The target is the cell division protein SepF from Nitrososphaerota.

Target sequence: MGAAMSQDREPEKIFREIEEEVQKLLKEEKDRRREKTVIHYFGLKRGDNLLNDILDTAREDDVILVSFEDANLEDAKEKVSVLAKRIDEMGGKAYFIKWPTLLLMKKDVQLKIHR

Starting minibinder: SEEAFEQFYELAMELAEGSEEAEEAANNAIIAVLANGPFPPEAELKTEEQKEELRKIFSEFIAGGGKDEEEFARKLEELFEKVKAQ

Folding the sequences together gives this model.
Amino acid sequence: MGAAMSQDREPEKIFREIEEEVQKLLKEEKDRRREKTVIHYFGLKRGDNLLNDILDTAREDDVILVSFEDANLEDAKEKVSVLAKRIDEMGGKAYFIKWPTLLLMKKDVQLKIHR
Amino acid sequence: SEEAFEQFYELAMELAEGSEEAEEAANNAIIAVLANGPFPPEAELKTEEQKEELRKIFSEFIAGGGKDEEEFARKLEELFEKVKAQ
């Protein structure tokens, strides 16, 4: 790695490296400003097989709500277990807000509960 | 049943006071109850000692960080098996 080169280099190379770092920082800021947190909602009905669709969405986005309102408890048991395991493997967390709602959070999204 | 699940949810949330760690542990308890259930509602516990044991099982799991799901589920199963034997 060119530590000596970066400190003793010609002025043109130093300016180019600075400009590249500035462009990187500007792109990161633009991405942060443009990025809205997308919340996906899946209302599951009895017998729905949307598990793969939910997990595919979790790979792309950070916040997913899954409602079991129109499903029974037995169906929710199976799906919650799979979703909780899979989201944990992705570095996220499954959180039960209140029956029938499961929240999947993948990124540095923090859930704060006020009672 | 859904009644039982709601009662366990409320118990876990009651015990989750005051920290993110306790809230996460309580959430783990809720998922564990769902995954290893169904468990009967609290009304089927016949004595105050049994009701206090239920609370102790939840409290110990939450205080331990919500990590040992197998032990938690086993303790719940043992409690309700004792209730059925009476």
């Amino acid at each position: 790695m060119g530590a000596a080169m970066s400190q003793d280099r010609e002025p043109e190379k130093i300016f180019r490296e600075i400009e590249e770092e500035v462009q990187k920082l500007l792109k990161e800021e633009k991405d942060r400003r443009r990025e809205k947190t997308v919340i996906h909602y899946f209302g599951l009905k009895r017998g729905d097989n949307l598990l793969n669709d939910i997990l595919d969405t979790a790979r792309e986005d950070d916040v997913i709500l899954v409602s079991f309102e129109d499903a029974n408890l037995e169906d929710a048991k199976e799906k919650v277990s799979v979703l909780a395991k899979r989201i944990d493997e992705m570095g996220g967390k499954a959180y039960f807000i209140k029956w029938p709602t499961l929240l999947l959070m993948k990124k540095d999204v923090q859930l704060k509960i006020h009672r | 049943s859904e009644e039982a699940f709601e009662q366990f949810y409320e118990l876990a949330m009651e015990l989750a006071e005051g920290s993110e760690e306790a809230e996460e542990a309580a959430n783990n308890a809720i998922i564990a109850v769902l995954a290893n259930g169904p468990f009967p509602p609290e009304a089927e516990l016949k004595t105050e000692e049994q009701k206090e044991e239920l609370r102790k099982i939840f409290s110990e799991f939450i205080a331990g960080g919500g990590k040992d799901e197998e032990e938690f589920a086993r303790k719940l199963e043992e409690l309700f098996e004792k209730v059925k034997a009476q």

Every structure and every effect on binding described here is a computational prediction, and none has been measured.

If Gly37Asp, Glu42Asp and Ser59Arg are introduced into the binder, predicted binding stays about the same. The binder's Gly37, in a loop, hydrogen-bonds through its backbone to the target's Lys77. Aspartate forms a salt bridge with that lysine but also sits near the target's Glu74, so repulsion may cancel the attraction. The other two positions make no lasting contact. The starting design remains the reference, the best design so far and the basis for the next trial.

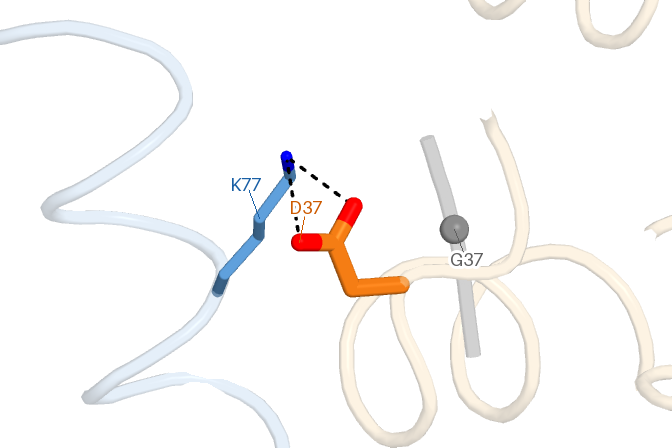
Gly37Asp beside the target's Lys77, with the old side chain in gray, the new one in orange and the target in blue. Only one of the repeated predictions is pictured each time, with dashes for its possible hydrogen bonds; only those that persist from model to model count as bonds in the text.

Under the Glu23Leu, Ile30Phe and Gly37Leu variant, interaction with the target is predicted to be strongly disfavoured. In the reference, Ile30 on the binder's second helix rests against the target's Phe96, while Glu23 only grazes the target's Tyr95 and Ile113. A rigid ring at position 30 might crowd Phe96, but the variant cannot be placed reliably on the target, so the cause stays open.

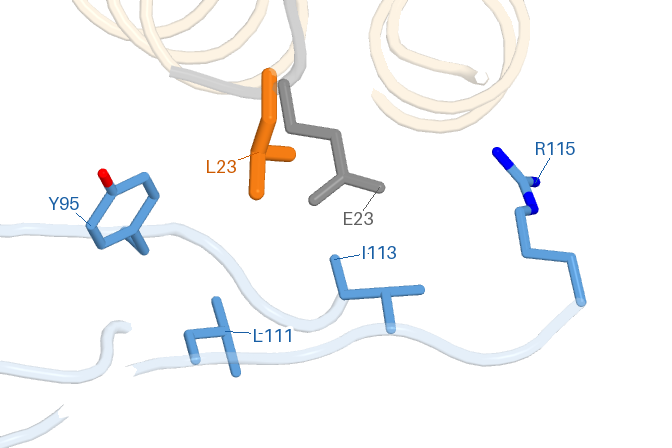
Glu23Leu with the target's Tyr95, Leu111, Ile113 and Arg115.

With Phe5Leu, Asn27Ile and Asn28Gln in place, the target is expected to be engaged far worse than by the reference. The binder's Asn27 hydrogen-bonds to the backbone of Ala94 and Phe96 in a target strand, which an isoleucine side chain cannot do. That is a plausible cost, although the other replacements also alter residues touching the target's Phe96, Trp99 and Lys93. No dependable complex emerges to show the new contacts.

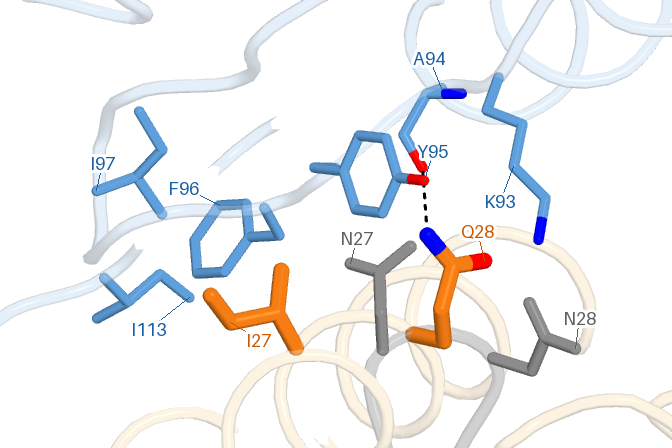
Asn27Ile and Asn28Gln along the target strand from Lys93 to Ile97.

Here's the takeaway for Glu20Pro, Glu23Gln and Gly37Asp: predicted binding holds steady. In the binder's second helix, Pro20 gives up a faint touch on the target's Gln110, and Gln23 gains a backbone hydrogen bond to the target's Tyr95. Asp37 again meets both the positive Lys77 and the negative Glu74 of the target. These exchanges seem to bring no net benefit, and none is kept.

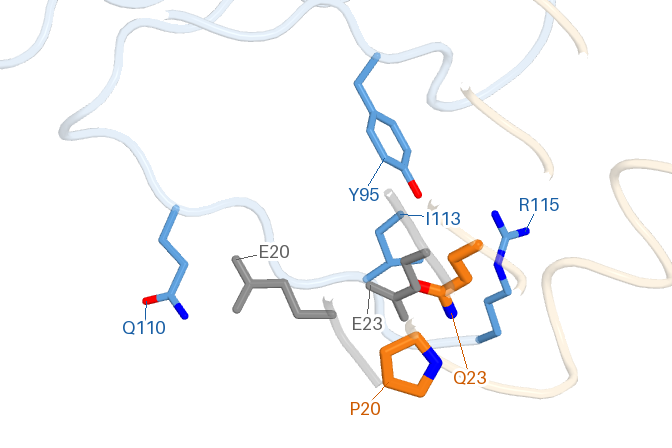
Glu23Gln and Glu20Pro near the target's Tyr95, Gln110 and Ile113.

If Glu2Gln, Phe5Met and Glu23Met are introduced, binding is predicted to improve greatly. At the start of the binder's first helix, Glu2 simply leans on the target's Leu73. Glutamine keeps that contact, lies against the target's Trp99, and hydrogen-bonds to it and to the target backbone at Phe68 and Ala71. Its amide can donate hydrogen bonds as well as accept them, which likely suits these loops better than a carboxylate does.

The flexible Met5 settles against the target's Leu73 and Trp99, where phenylalanine touched Phe96 and Trp99, and Met23 makes a nonpolar contact with the target's Ile113. The binder's Tyr9 also gains hydrogen bonds to the target backbone at Phe96 and Lys98. The credit belongs to the set, and all three replacements pass into the new reference.

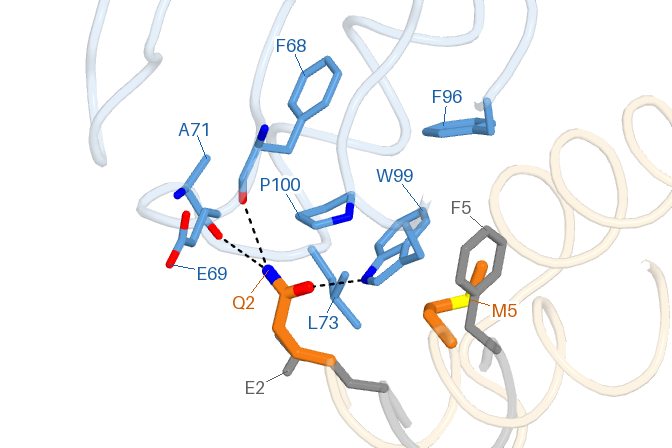
Glu2Gln and Phe5Met among the target's Phe68, Ala71, Leu73, Phe96 and Trp99.

Under the Ile31Ser, Ala35Asn and Gly37Glu variant, the modelled interaction is heavily disfavoured. Ile31, on the binder's second helix, sits against the target's Phe96, which the small, polar serine hardly reaches. The backbone of Asn35 bonds to the target's Lys77, but position 37 loses its own bond to that lysine. Reduced hydrophobic cover for Phe96 is a reasonable, though unisolated, explanation.

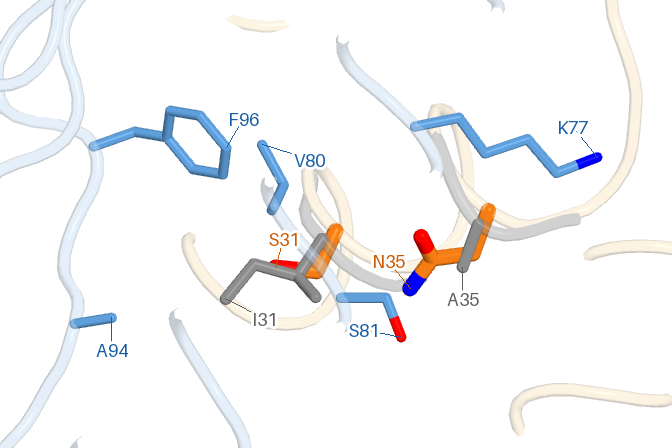
Ile31Ser and Ala35Asn facing the target's Lys77, Val80 and Phe96.

With Glu17Gln and Ile31Met in place, the target is predicted to be engaged better than by the reference. Methionine keeps the contact with the target's Phe96 and extends to its Val80 and Ala94, spanning nonpolar surface between a helix and a strand. Binder position 17 lies in a loop with no persistent contact before or after, so Met31 is the likelier contributor, though it is not tested alone. Both replacements join the reference.

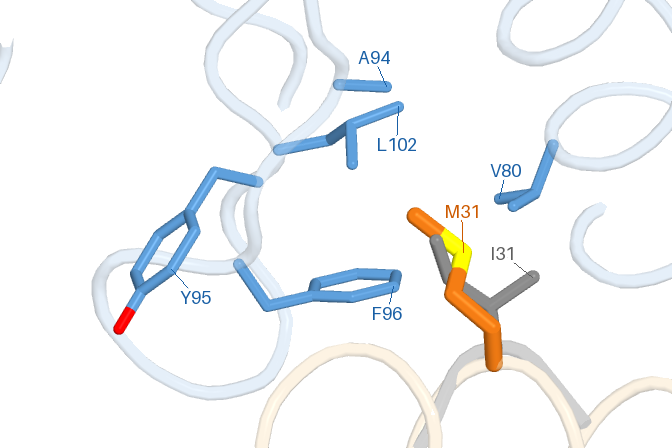
Ile31Met with the target's Val80, Ala94 and Phe96.

The takeaway for Met31Gln and Leu34Gly is that predicted binding deteriorates sharply. Glutamine is about as long as methionine but brings a polar tip to a nonpolar patch. Glycine removes the side chain that rests on the target's Lys77, Val80 and Trp99, and it tends to loosen helices. Either could explain why the variant finds no convincing position on the target.

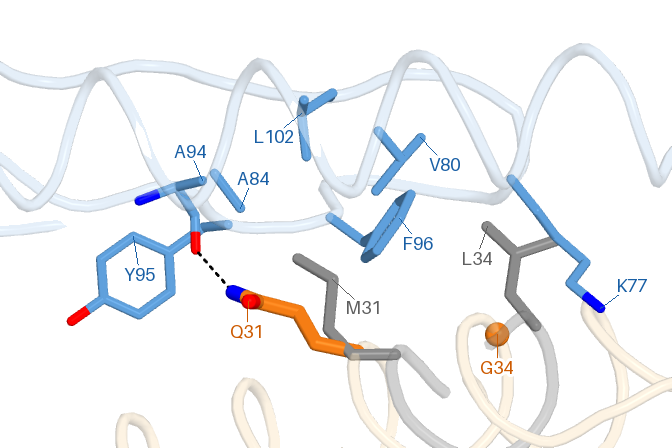
Met31Gln and Leu34Gly opposite the target's Lys77, Val80, Ala94 and Phe96.

If Met5Phe and Gly18Glu are introduced, binding is expected to weaken greatly. The first puts a stiff ring where methionine fits against the target's Leu73 and Trp99. The binder's Gly18 has no regular partner on the target, but glycine can adopt backbone shapes that its loop may need. Without a trustworthy model of the complex, an interface problem cannot be told from a folding problem.

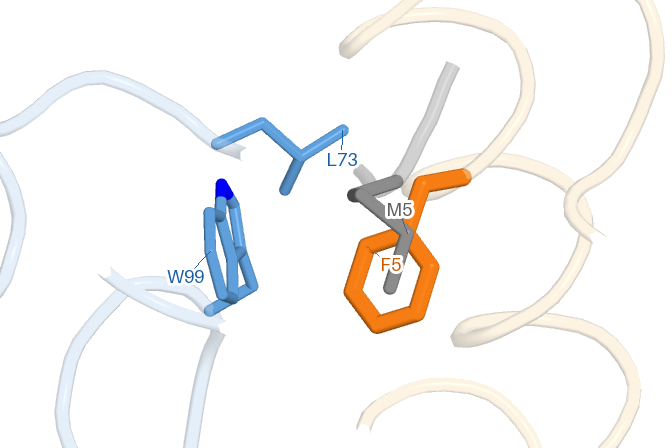
Met5Phe next to the target's Leu73 and Trp99.

Under the Gln2Glu, Met5Phe and Ile30Leu variant, the computed interaction is strongly disfavoured. Glu2 bonds to the backbone of the target's Leu73 but lacks glutamine's hydrogen bonds to Phe68, Ala71 and Trp99. Phe5 leaves the target's Leu73 and Trp99 for Phe96, and the binder's Tyr9 loses part of its hold on the target backbone. Leu30 still touches Phe96, which suggests that the trouble lies in the first helix.

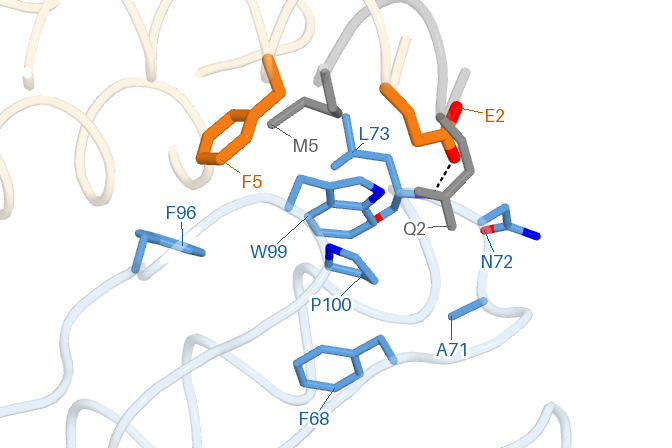
Gln2Glu and Met5Phe with the target's Phe68, Ala71, Leu73, Phe96 and Trp99.

With Tyr9Phe, Met31Asn and Ala35Asn in place, modelled engagement is far worse than for the reference. The binder's Tyr9 hydrogen-bonds to the target backbone at Phe96, Ile97 and Lys98. Phenylalanine has no hydroxyl, and in this variant the binder shifts, bringing the ring against the target's Leu73, Ala76 and Lys77. Asn31 bonds to the backbone of Phe96 but leaves the target's Val80 and Ala94, and position 35 loses its bond to Lys77. The hydroxyl may help hold the binder in register, though this trial does not isolate it.

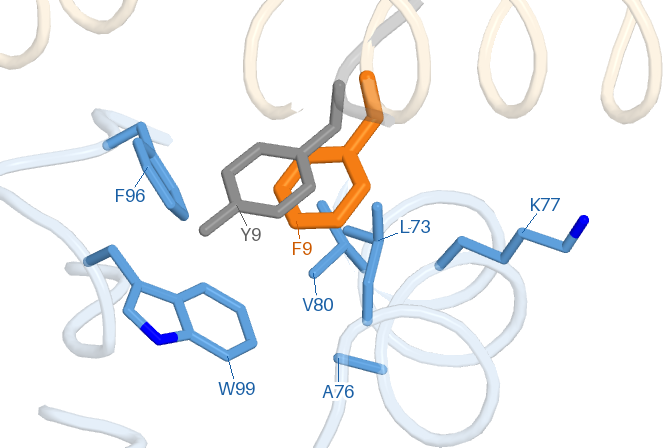
Tyr9Phe near the target's Leu73, Lys77, Phe96 and Trp99, with the old binder laid onto the new pose.

Here's the takeaway for Glu24Arg, Leu34His and Ala35Leu: predicted binding deteriorates badly. The binder's Glu24 forms a salt bridge with the target's Lys93, which arginine would tend to repel. Histidine brings a polar ring toward the target's Val80 and Trp99, and leucine adds bulk near its Lys77. These remain chemical guesses, since the variant has no well-defined binding arrangement.

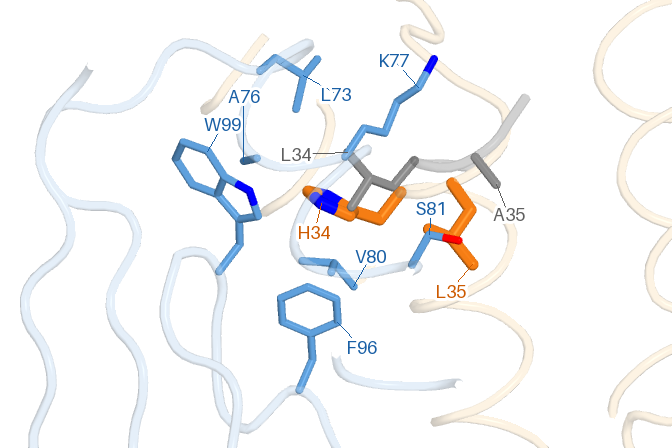
Leu34His and Ala35Leu beside the target's Lys77, Val80 and Trp99.

If Ser1Gly and Leu34Ala are introduced, predicted binding becomes much weaker. The binder's first residue only brushes the target's Leu73 in either form. Ala34 touches the target's Val80 and Phe96 but lacks leucine's contacts with Lys77 and Trp99, and the neighbouring binder residue Ala35 loses its backbone bond to Lys77. Alanine suits a helix well, so the likely problem is that it is too small for this site.

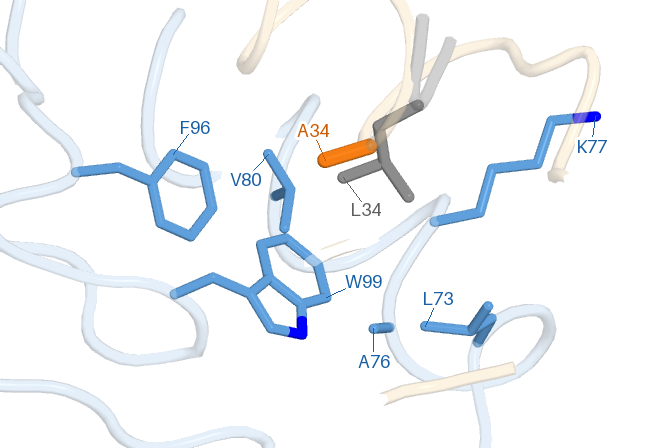
Leu34Ala among the target's Lys77, Val80, Phe96 and Trp99.

Under the Met5Leu, Glu14Asp and Glu24Phe variant, interaction is predicted to be strongly disfavoured. Phe24 spreads over the target's Lys93, Tyr95, Met105 and Leu111, at the price of the salt bridge. Leu5 keeps methionine's partners and Asp14 stays peripheral, yet the binder's Gln2 loses its bond to the target's Phe68, and Tyr9 parts from the target's Trp99. The added nonpolar contact apparently cannot make up for these losses.

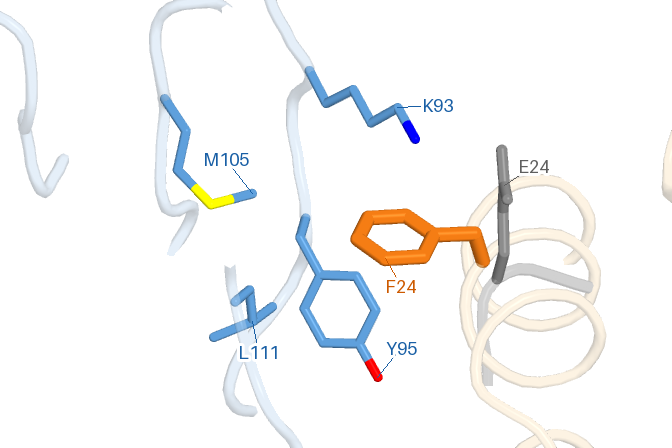
Glu24Phe with the target's Lys93, Tyr95, Met105 and Leu111.

With Glu6Lys, Tyr9Arg and Asn27Val in place, the target is expected to be held far less well than by the reference. Glu6 only skims the target's Trp99, but Tyr9 and Asn27 both hydrogen-bond to the backbone of the target strand. Valine's side chain cannot do that, and arginine puts a positive charge where an aromatic ring met the target's Lys98. Losing this grip is a plausible cause, though the modelled complex is too uncertain to confirm it.

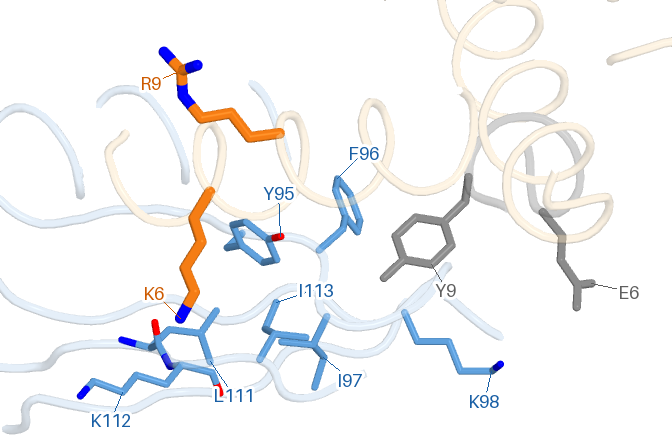
Tyr9Arg and Glu6Lys near the target's Phe96, Ile97 and Lys98, with the variant laid onto the earlier design's pose.

For Glu14Asp, Met31Ala and Ala35Arg, the takeaway is that computed binding deteriorates steeply. The binder's Asp14 and Glu10 gain salt bridges to the target's Arg115, and Arg35 keeps the backbone bond to the target's Lys77. Ala31, however, loses the target's Val80 and Ala94 and scarcely reaches Phe96. As with serine earlier, a short side chain seems to leave this patch uncovered, and charge pairs elsewhere do not compensate.

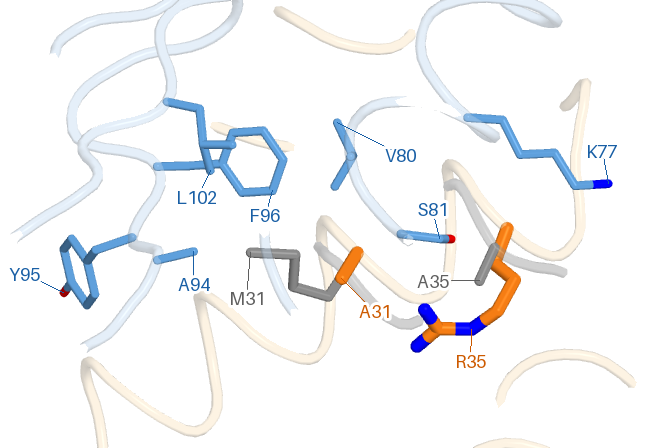
Met31Ala and Ala35Arg facing the target's Lys77, Val80, Ala94 and Phe96.

If Glu24Asp, Asn27Asp and Leu34Phe are introduced, binding is predicted to weaken greatly. Asp24 preserves the salt bridge to the target's Lys93. Asp27, lacking asparagine's donor group, keeps the bond to the target backbone at Phe96 but loses the one at Ala94. Phe34 reaches further, to the target's Leu73 and Ala76, while the binder's Met5 loses Leu73 and Gln2 loses its bond to the target's Ala71. The larger ring may be competing with the first helix for space.

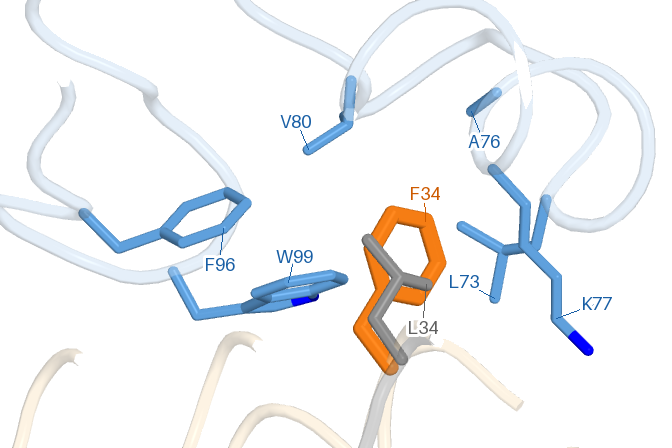
Leu34Phe among the target's Leu73, Ala76, Lys77, Val80 and Trp99.

Under the Gln2Glu and Met5Phe variant, the predicted interaction is strongly disfavoured. Both new residues touch the target's Leu73 and Trp99, and Phe5 adds Phe96, but glutamine's hydrogen bonds are gone. The binder's Tyr9 also loses its bond to the target's Phe96 and its contact with Trp99. Because nothing else is replaced, this trial shows that Gln2 and Met5 matter as a pair, without dividing the credit between them.

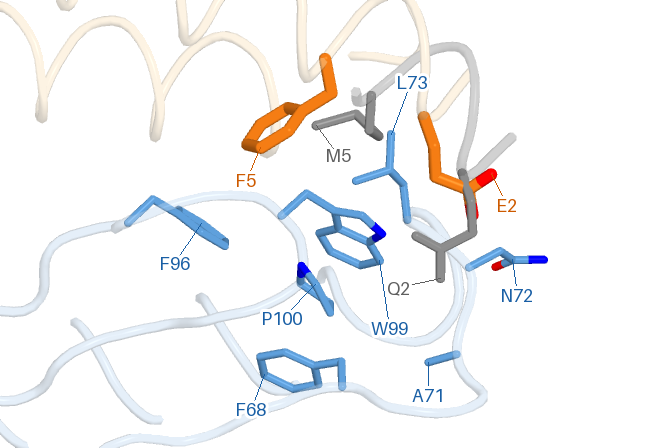
Gln2Glu and Met5Phe beside the target's Phe68, Ala71, Leu73, Phe96 and Trp99.

The best design overall carries Glu2Gln, Phe5Met, Glu17Gln, Glu23Met and Ile31Met. It is predicted to bind far better than the starting design, and its interface is modelled with confidence.

Final sequence: SQEAMEQFYELAMELAQGSEEAMEAANNAIMAVLANGPFPPEAELKTEEQKEELRKIFSEFIAGGGKDEEEFARKLEELFEKVKAQ

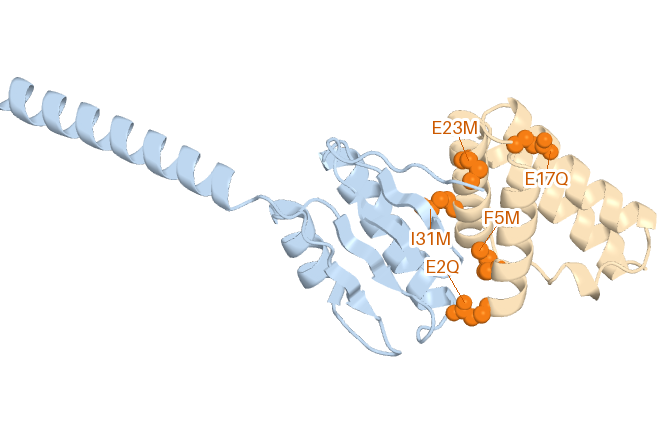
The whole final complex, with the target in pale blue, the binder in pale orange and the side chains that differ from the start as orange spheres.

Against SepF, the predictions favour a binder that hydrogen-bonds to exposed target backbone while covering the nonpolar surface beside it. The hydrogen bonds call for a neutral amide at binder position 2, facing the target's Phe68, Ala71 and Trp99, and for tyrosine at 9 and asparagine at 27, along the target strand from Ala94 to Lys98. The cover comes from methionines at 5 and 31, isoleucine at 30 and leucine at 34, over the target's Leu73, Val80, Phe96 and Trp99. At the margin, glutamate at 24 pairs with the target's Lys93, and methionine at 23 meets its Ile113.

Since the replacements come in groups, the preferences of single positions are inferences. Still, the predictions argue against swapping the amides at 2 and 27 for acids, removing the hydroxyl at 9, putting small or polar residues at 31 and 34, and placing phenylalanine at 5, 24, 30 or 34. Extra salt bridges to the target's Lys77 or Arg115 bring no evident predicted gain, and appear to be a poor trade for the central contacts.